# Mutating an antibody Fv against a DUF192 domain

The target is a DUF192 domain-containing protein from a Planctomycetota bacterium.

Target sequence (residues cited without a prefix): MVCRNLTKGNVVASRLAMADTFETRRRGYLGRTSIEPGEGMLLTPCYAIHMVGMKFALDVVFLDREMRVVAAYADVPPGTLNRSSRKAHSTLELPAGTIAAKRIEVGDTLQVLTPEEAKAAPEAKAEAK

Starting Fv (heavy chain H: and light chain L:, each numbered sequentially): VH: QVQLQESGPGLVKPSETLSLTCTVSGYSYVHLMAMGWIRQPPGKGLEWIGSILSMVKTYYNPSLKTRVTISVDTSKNQFSLKLSSVTAADTAVYYCARILLLLNRKTKHIDRIFFIWGQGTMVTVSS VL: QSALTQPPSASGSPGQSVTISCTGTSSDIGGSYYVSWYQQHPGKAPKLMIYEDSNRRSGVPDRFSGSKSGNTASLTVSGLQAEDEADYYCSSLTSGGSHVFGGGTKLTVL

Co-folded model of the target and the binder:
Amino acid sequence: MVCRNLTKGNVVASRLAMADTFETRRRGYLGRTSIEPGEGMLLTPCYAIHMVGMKFALDVVFLDREMRVVAAYADVPPGTLNRSSRKAHSTLELPAGTIAAKRIEVGDTLQVLTPEEAKAAPEAKAEAK
Amino acid sequence: QVQLQESGPGLVKPSETLSLTCTVSGYSYVHLMAMGWIRQPPGKGLEWIGSILSMVKTYYNPSLKTRVTISVDTSKNQFSLKLSSVTAADTAVYYCARILLLLNRKTKHIDRIFFIWGQGTMVTVSS
Amino acid sequence: QSALTQPPSASGSPGQSVTISCTGTSSDIGGSYYVSWYQQHPGKAPKLMIYEDSNRRSGVPDRFSGSKSGNTASLTVSGLQAEDEADYYCSSLTSGGSHVFGGGTKLTVL
């Protein structure tokens, strides 16, 4: 999947994994030793996360039902017991530094595209810049 | 790849409610999709019925607004159309379509295109 | 009811070019909203050909081109082929958040 920032017209994650089952949401990035630029995971439904057992930090973005950013936490360290937002419906986990690099701000609206949709719309690649 | 299939009764009596579903396959995240309903009376052009953007924003054709409801059922991976108080004028092929939202960075408008279409389902309103 | 005006028909011989117009108002095309073009063969669902006024969907031949000036958008089909015989619809978003289609143009390849 691909995550784009509709408000700013840039690509947030080019290799977005979906965590939409109890098991995939519970697992998240557990067991990984690193995460590459362009990776990300959307946990849905999800309004809270922890970093217990994680081996690296993440940027964490909370999204409401309209995919609007309601909270964004940069560089959430391993072992963090809780990060949450009462307004969230989904949680986006990204490589540390992605919020700053991609200019993700509260109030931005994000969108999820299939690879086919992102490829078939030529402006999708131009919007990534 | 995403595929869309419309389904519902092919025949509806006048004054009753037309009820259709759009089943999505190859994609399990309908709560993240923008979707539209479009109809085409036999031998006539396309008419936009309405759209649902995310789970909470709906837009309806003003000419149908009092009679139409569009909704999403995430547990069934489906979108629904209900059109009340039908007449013979509501006889048409009904399409569901995946909407792609596009930013114009120069004008800041958020435009919509009907990117993927279902094959359509014919609904006849007759006694 | 269509808010966008298209000619009901157009025709050309194989290898020629045909242009189909789509005229709107300041509430849609003239308000800087993007125009999309759809092709529909008999008995089939519409297919997106052009979006954002002039951008071709991936897989659409480059003999299909779109343009816009003021309240009018145009679809040009050059090097006409038999398979281009179809109905063509323009569409736009409006300032009120509604979506509108043109009345459609039947393109005949002679």
């Amino acid at each position: 999947m691909v995550c784009r920032n509709l408000t700013k017209g840039n690509v947030v994650a080019s290799r977005l994994a979906m965590a939409d089952t109890f098991e995939t949401r519970r697992r998240g990035y557990l067991g990984r030793t690193s995460i590459e630029p362009g990776e990300g995971m959307l946990l849905t439904p999800c309004y809270a996360i922890h970093m217990v057992g994680m081996k690296f930090a993440l940027d964490v973005v909370f999204l409401d039902r309209e995919m609007r950013v309601v909270a964004a936490y940069a560089d959430v360290p391993p072992g963090t017991l809780n990060r949450s937002s009462r307004k969230a419906h989904s949680t986006l986990e990204l490589p540390a530094g992605t919020i700053a690099a991609k200019r993700i701000e509260v109030g931005d609206t994000l969108q999820v595209l299939t690879p086919e949709e992102a490829k078939a719309a030529p402006e999708a690649k131009a919007e990534a810049k | 790849q995403v595929q869309l299939q419309e389904s519902g009764p092919g025949l509806v009596k006048p004054s009753e409610t037309l009820s259709l579903t759009c089943t999505v396959s190859g994609y399990s995240y309908v709560h993240l999709m923008a979707m539209g309903w479009i109809r085409q009376p036999p031998g006539k052009g396309l008419e936009w019925i309405g759209s649902i953007l995310s789970m909470v924003k709906t837009y309806y054709n003003p000419s149908l607004k009092t009679r139409v409801t569009i909704s999403v059922d995430t547990s069934k991976n489906q979108f629904s159309l209900k059109l009340s108080s039908v007449t013979a004028a509501d006889t048409a092929v009904y399409y569901c379509a995946r909407i792609l939202l596009l930013l114009n960075r120069k004008t800041k408008h958020i435009d919509r295109i009907f990117f993927i279409w279902g094959q359509g389902t014919m609904v006849t309103v007759s006694s | 009811q269509s808010a966008l005006t298209q000619p009901p028909s157009a025709s050309g011989s194989p290898g020629q070019s045909v242009t189909i117009s789509c005229t709107g108002t300041s509430s849609d095309i003239g308000g800087s909203y993007y125009v999309s073009w759809y092709q529909q063969h008999p008995g089939k669902a519409p297919k997106l050909m052009i979006y954002e006024d002039s951008n071709r969907r991936s897989g659409v031949p480059d003999r299909f081109s779109g343009s816009k000036s003021g309240n009018t958008a145009s679809l040009t089909v050059s090097g006409l082929q038999a398979e281009d015989e179809a109905d063509y619809y323009c569409s736009s978003l409006t300032s009120g958040g509604s979506h509108v289609f043109g009345g459609g143009t039947k393109l005949t390849v002679l």

All structures and binding outcomes here are computed predictions, not measurements.

## Round 1: H:S54R + L:R56L

H:S54 in CDR-H2 grazes R65 and E66, while L:R56 in CDR-L2 has no lasting target contact.

The pair leaves predicted binding about the same and is not kept. H:R54 hydrogen-bonds to the E66 backbone, and L:L56 remains out of contact. The new bond may do little more than replace bonds to water.

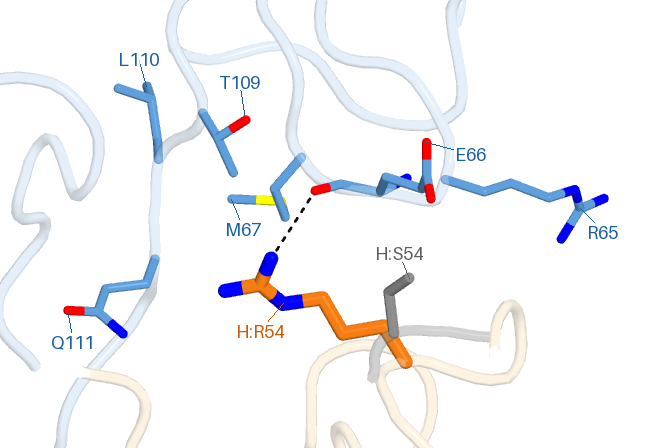
H:S54R near R65, E66 and M67, with the old side chain gray, the new one orange and target residues blue. The close-ups each come from a single predicted structure, whose polar contacts are dashed; only those that persist from model to model count as bonds in the text.

## Round 2: H:H31N

In CDR-H1, H:H31 forms a hydrogen bond with T44.

Asparagine is predicted to be tolerated, without improving on the parent sequence. H:N31 only brushes T44, so the lost bond seems to contribute little.

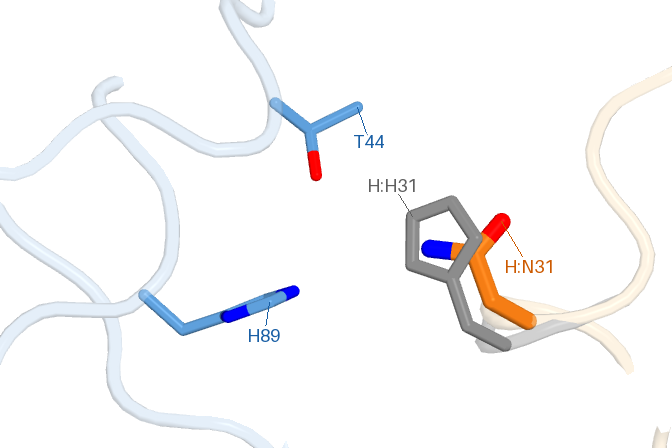
H:H31N with target residues T44 and H89.

## Round 3: H:R98Y

H:R98 in CDR-H3 makes a salt bridge with E117, on a target helix.

The mutant is a poorer predicted binder and is dropped. H:Y98 lies against E117 and hydrogen-bonds to it, but a neutral ring cannot balance the glutamate's charge, which is probably what matters here.

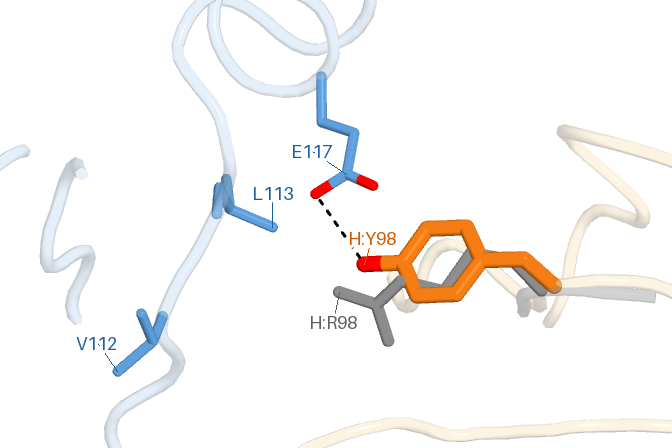
H:R98Y with V112, L113 and E117.

## Round 4: H:L100A + H:F115V

Both positions lie in CDR-H3. H:L100 lightly touches R4, L113 and A121, and H:F115 rests on E117 and A120.

Together the mutations are predicted to be severely damaging, and they are discarded. The complex cannot be modelled reliably, so there are no new contacts to read. Shrinking two hydrophobic side chains may remove support against the helix, though the loss cannot be assigned to either alone.

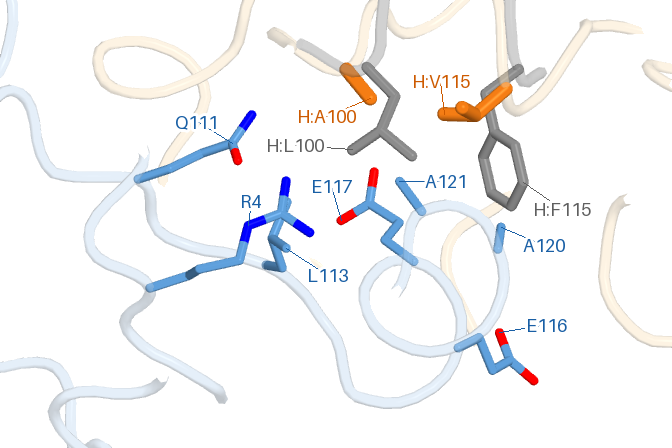
H:L100A + H:F115V with R4, L113, E117, A120 and A121.

## Round 5: L:N55G + L:R56T

Neither L:N55 nor L:R56, neighbors in CDR-L2, keeps in contact with the target.

Predicted binding hardly moves, and the parent sequence stands. The replacements make no lasting contact either. As in round 1, this part of the loop appears peripheral.

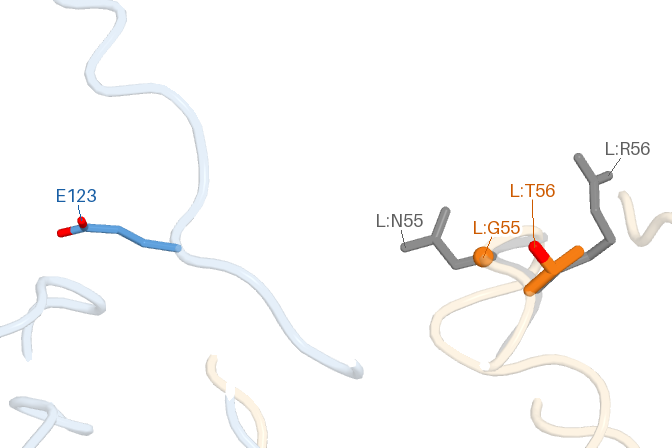
L:N55G + L:R56T with target residue E123.

## Round 6: H:L100I

H:L100, with its faint contacts to R4, L113 and A121, now changes on its own.

This variant is a better predicted binder and becomes the parent sequence. H:I100 packs against L113 and E117. Nearby, H:R98 gains a hydrogen bond to the V112 backbone, and H:L101 settles onto Q111. Isoleucine is the same size as leucine but branches closer to the backbone and favors extended conformations, which may seat CDR-H3 better along the target strand.

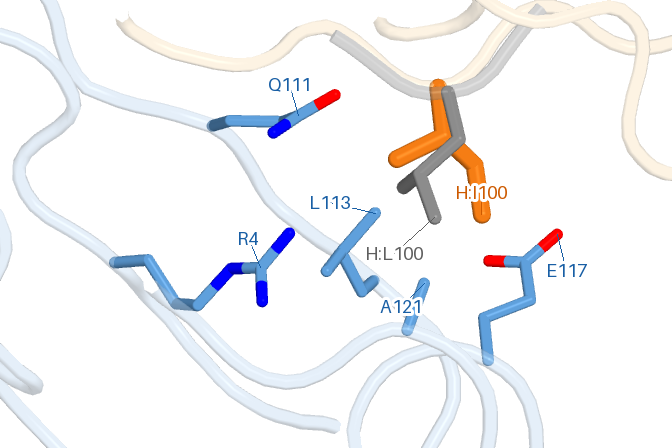
H:L100I with R4, Q111, L113, E117 and A121.

## Round 7: H:V56Q + H:L103S

H:V56 in CDR-H2 leans on E66, and H:L103 in CDR-H3 skims L6 and T7.

The combination is predicted to be damaging and is set aside. H:Q56 gives up E66 and merely grazes R65. H:S103 contacts L6 and hydrogen-bonds to its backbone and to E123, while L:S58 gains a backbone bond with A120. However, H:I110 loses its hold on L6. The added polar contacts may not repay the lost nonpolar packing.

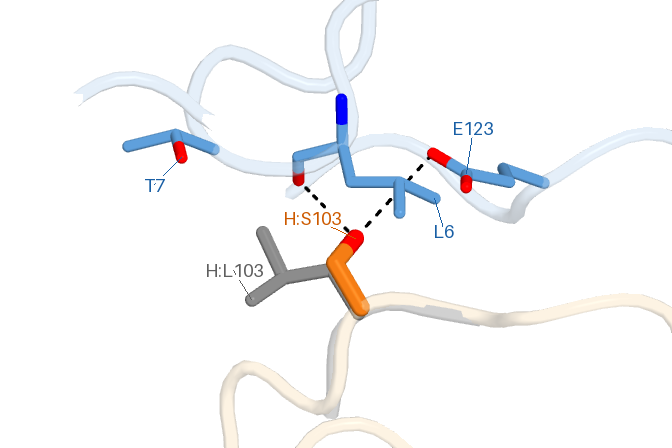
H:L103S with L6, T7 and E123.

## Round 8: H:R105W + L:S58L

H:R105 in CDR-H3 makes glancing contact with G9, E123, A124 and A126. L:S58 in CDR-L2 sits against A120.

These mutations are predicted to be neutral overall and are not retained. H:W105 finds no stable partner, whereas L:L58 covers K119 as well as A120. Elsewhere, H:K57 is no longer close to the like-charged R68. Extra bulk at these edges seems to offer little.

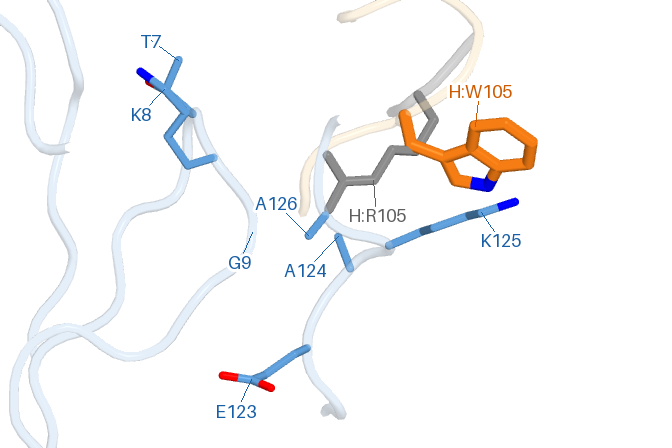
H:R105W with G9, E123, A124 and A126.

## Round 9: H:K57S

H:K57 in CDR-H2 forms a salt bridge with E66 but also lies near the positive R68.

Serine makes no clear difference to predicted binding, so lysine stays. H:S57 hydrogen-bonds to E66. Removing the charge takes away both an attraction and a repulsion, which may roughly cancel.

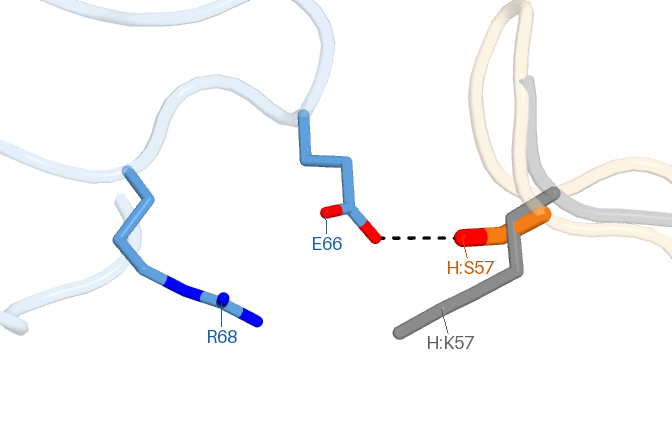
H:K57S with E66 and R68.

## Round 10: H:I100V + H:I116F

H:I100 packs against L113 and E117, while H:I116, at the end of CDR-H3, just reaches E117.

The result is a poorer predicted binder, and the parent sequence is unchanged. H:F116 lies against E116 and E117, but H:V100 retains only E117, and H:L101 loses its packing on Q111. Valine is branched like isoleucine but one carbon smaller, so it plausibly falls short of L113. The phenylalanine could also contribute to the decline.

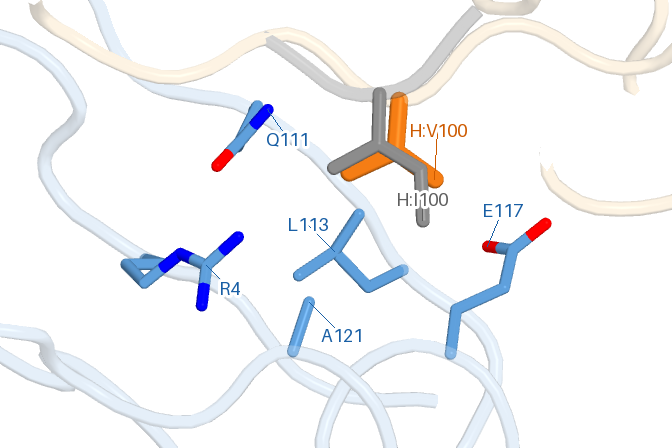
H:I100V with R4, Q111, L113, E117 and A121.

## Round 11: H:L102F + H:R105Q

Within CDR-H3, H:L102 brushes R4 and L6, and H:R105 loosely touches G9, E123, A124 and A126.

The pair is predicted to be advantageous, and both mutations enter the parent sequence. H:F102 packs against A121 and E123, in the loop after the helix. H:Q105 has no lasting contact, and H:K57 again sheds its proximity to R68. The ring's broad surface is a likely source of the gain, although neither mutation is tried alone.

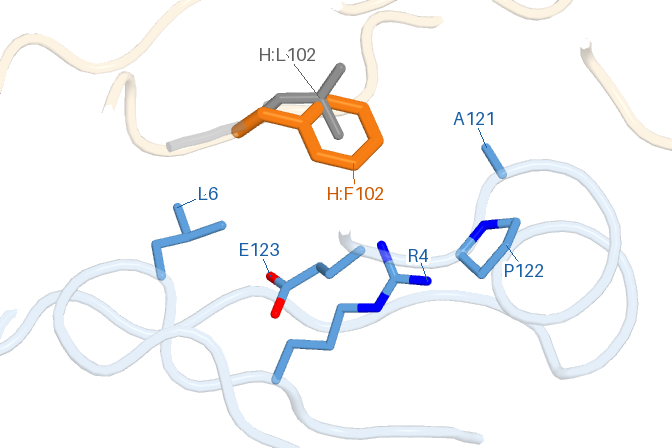
H:L102F with R4, L6, A121, P122 and E123.

## Round 12: H:L101Q + H:I110A

H:L101 rests on L6 and Q111 and makes a backbone hydrogen bond to Q111. H:I110, also in CDR-H3, contacts L6.

Both changes together are predicted to be tolerated, with no gain to carry forward. H:Q101 keeps the L6 contact and the backbone bond but loses the Q111 packing, and H:A110 no longer reaches the target. The backbone bond, which needs no particular side chain, may be the more important interaction. This also suggests that losing the H:I110 contact does not alone explain round 7.

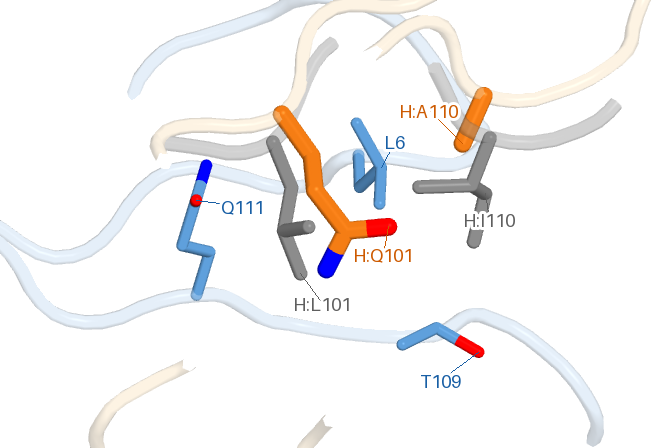
H:L101Q + H:I110A with L6, T109 and Q111.

## Round 13: H:H31S + H:M55Y

H:H31 hydrogen-bonds to T44, and H:M55 in CDR-H2 makes only slight contact with R65 and H89.

This double mutant is a better predicted binder and takes over as the parent sequence. H:Y55 lies against R65, and aromatic rings generally pair well with arginine. H:S31 has no lasting contact, but H:Y29 shifts from M18 to T44, and H:Y27 gains V112. The smaller serine may make room for this rearrangement, so either mutation, or both, could be responsible.

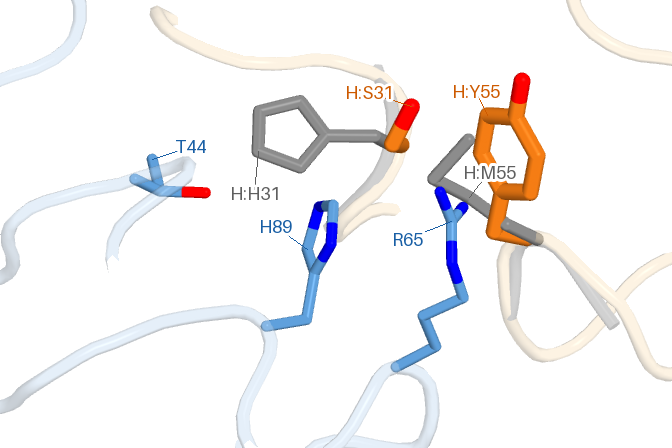
H:H31S + H:M55Y with T44, R65 and H89.

## Round 14: H:V30I + H:K106R

Neither H:V30 in CDR-H1 nor H:K106 in CDR-H3 has a persistent target contact.

The substitutions are predicted to be damaging and are left behind. The new side chains stay out of contact too, so direct interactions do not explain the result. An indirect effect is possible, since H:Y27 loses V112 and H:Y29 regains M18.

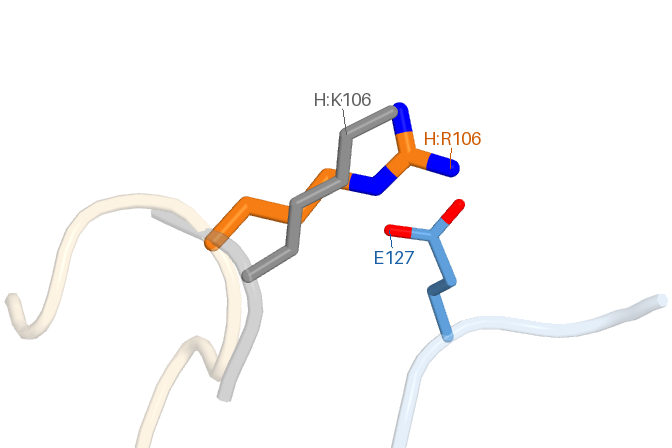
H:K106R with target residue E127.

## Round 15: H:V56G + H:K106R

H:V56 packs against E66, while H:K106 does not engage the target.

Compared with the parent sequence, this is a poorer predicted binder, and it is not adopted. Neither new residue holds a contact. H:S54 loses E66, H:Y27 loses V112, and H:Y29 moves from T44 to M18, though H:Y55 gains M67. Glycine may loosen CDR-H2, but H:K106R is shared with round 14 and could be contributing in both.

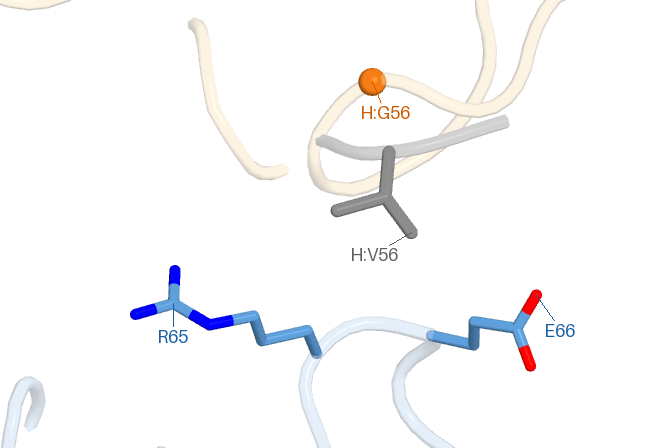
H:V56G with R65 and E66.

## The resulting design

The best design comes from round 13 and carries H:H31S + H:M55Y + H:L100I + H:L102F + H:R105Q. It is a far better predicted binder than the starting Fv, with a confidently modelled interface.

Final sequence: VH: QVQLQESGPGLVKPSETLSLTCTVSGYSYVSLMAMGWIRQPPGKGLEWIGSILSYVKTYYNPSLKTRVTISVDTSKNQFSLKLSSVTAADTAVYYCARIILFLNQKTKHIDRIFFIWGQGTMVTVSS VL: QSALTQPPSASGSPGQSVTISCTGTSSDIGGSYYVSWYQQHPGKAPKLMIYEDSNRRSGVPDRFSGSKSGNTASLTVSGLQAEDEADYYCSSLTSGGSHVFGGGTKLTVL

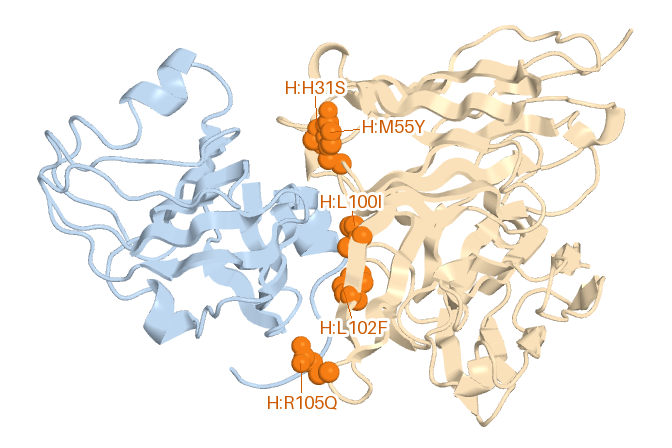
The final complex, with the target pale blue, the binder pale orange and the mutated side chains as orange spheres.

## What the predictions favor

The predictions favor a CDR-H3 fitted closely to the Q111–L113 strand and the helix beyond it. The clearest preferences are a positive H:R98 opposite E117 and isoleucine at H:100 against L113. The preferred design also has aromatic rings at H:102 and H:115, covering E117, A120, A121 and E123, and a backbone bond from H:101 to Q111.

Around this core, it places H:Y27 on V112, H:Y29 on T44 beside a small H:S31, H:Y55 on R65 and H:V56 on E66. Support for these comes from combined mutations. H:L32 adds nonpolar contact with L42, M67 and V112, and L:Y51 meets A121 and P122, but neither is varied.

The predictions argue against neutralizing H:98 and caution against shrinking H:100 or H:115, replacing H:V56, or introducing H:K106R, though these last changes appear only in pairs. Extra hydrogen bonds at the rim and changes in CDR-L2 bring no predicted gain in the variants tried.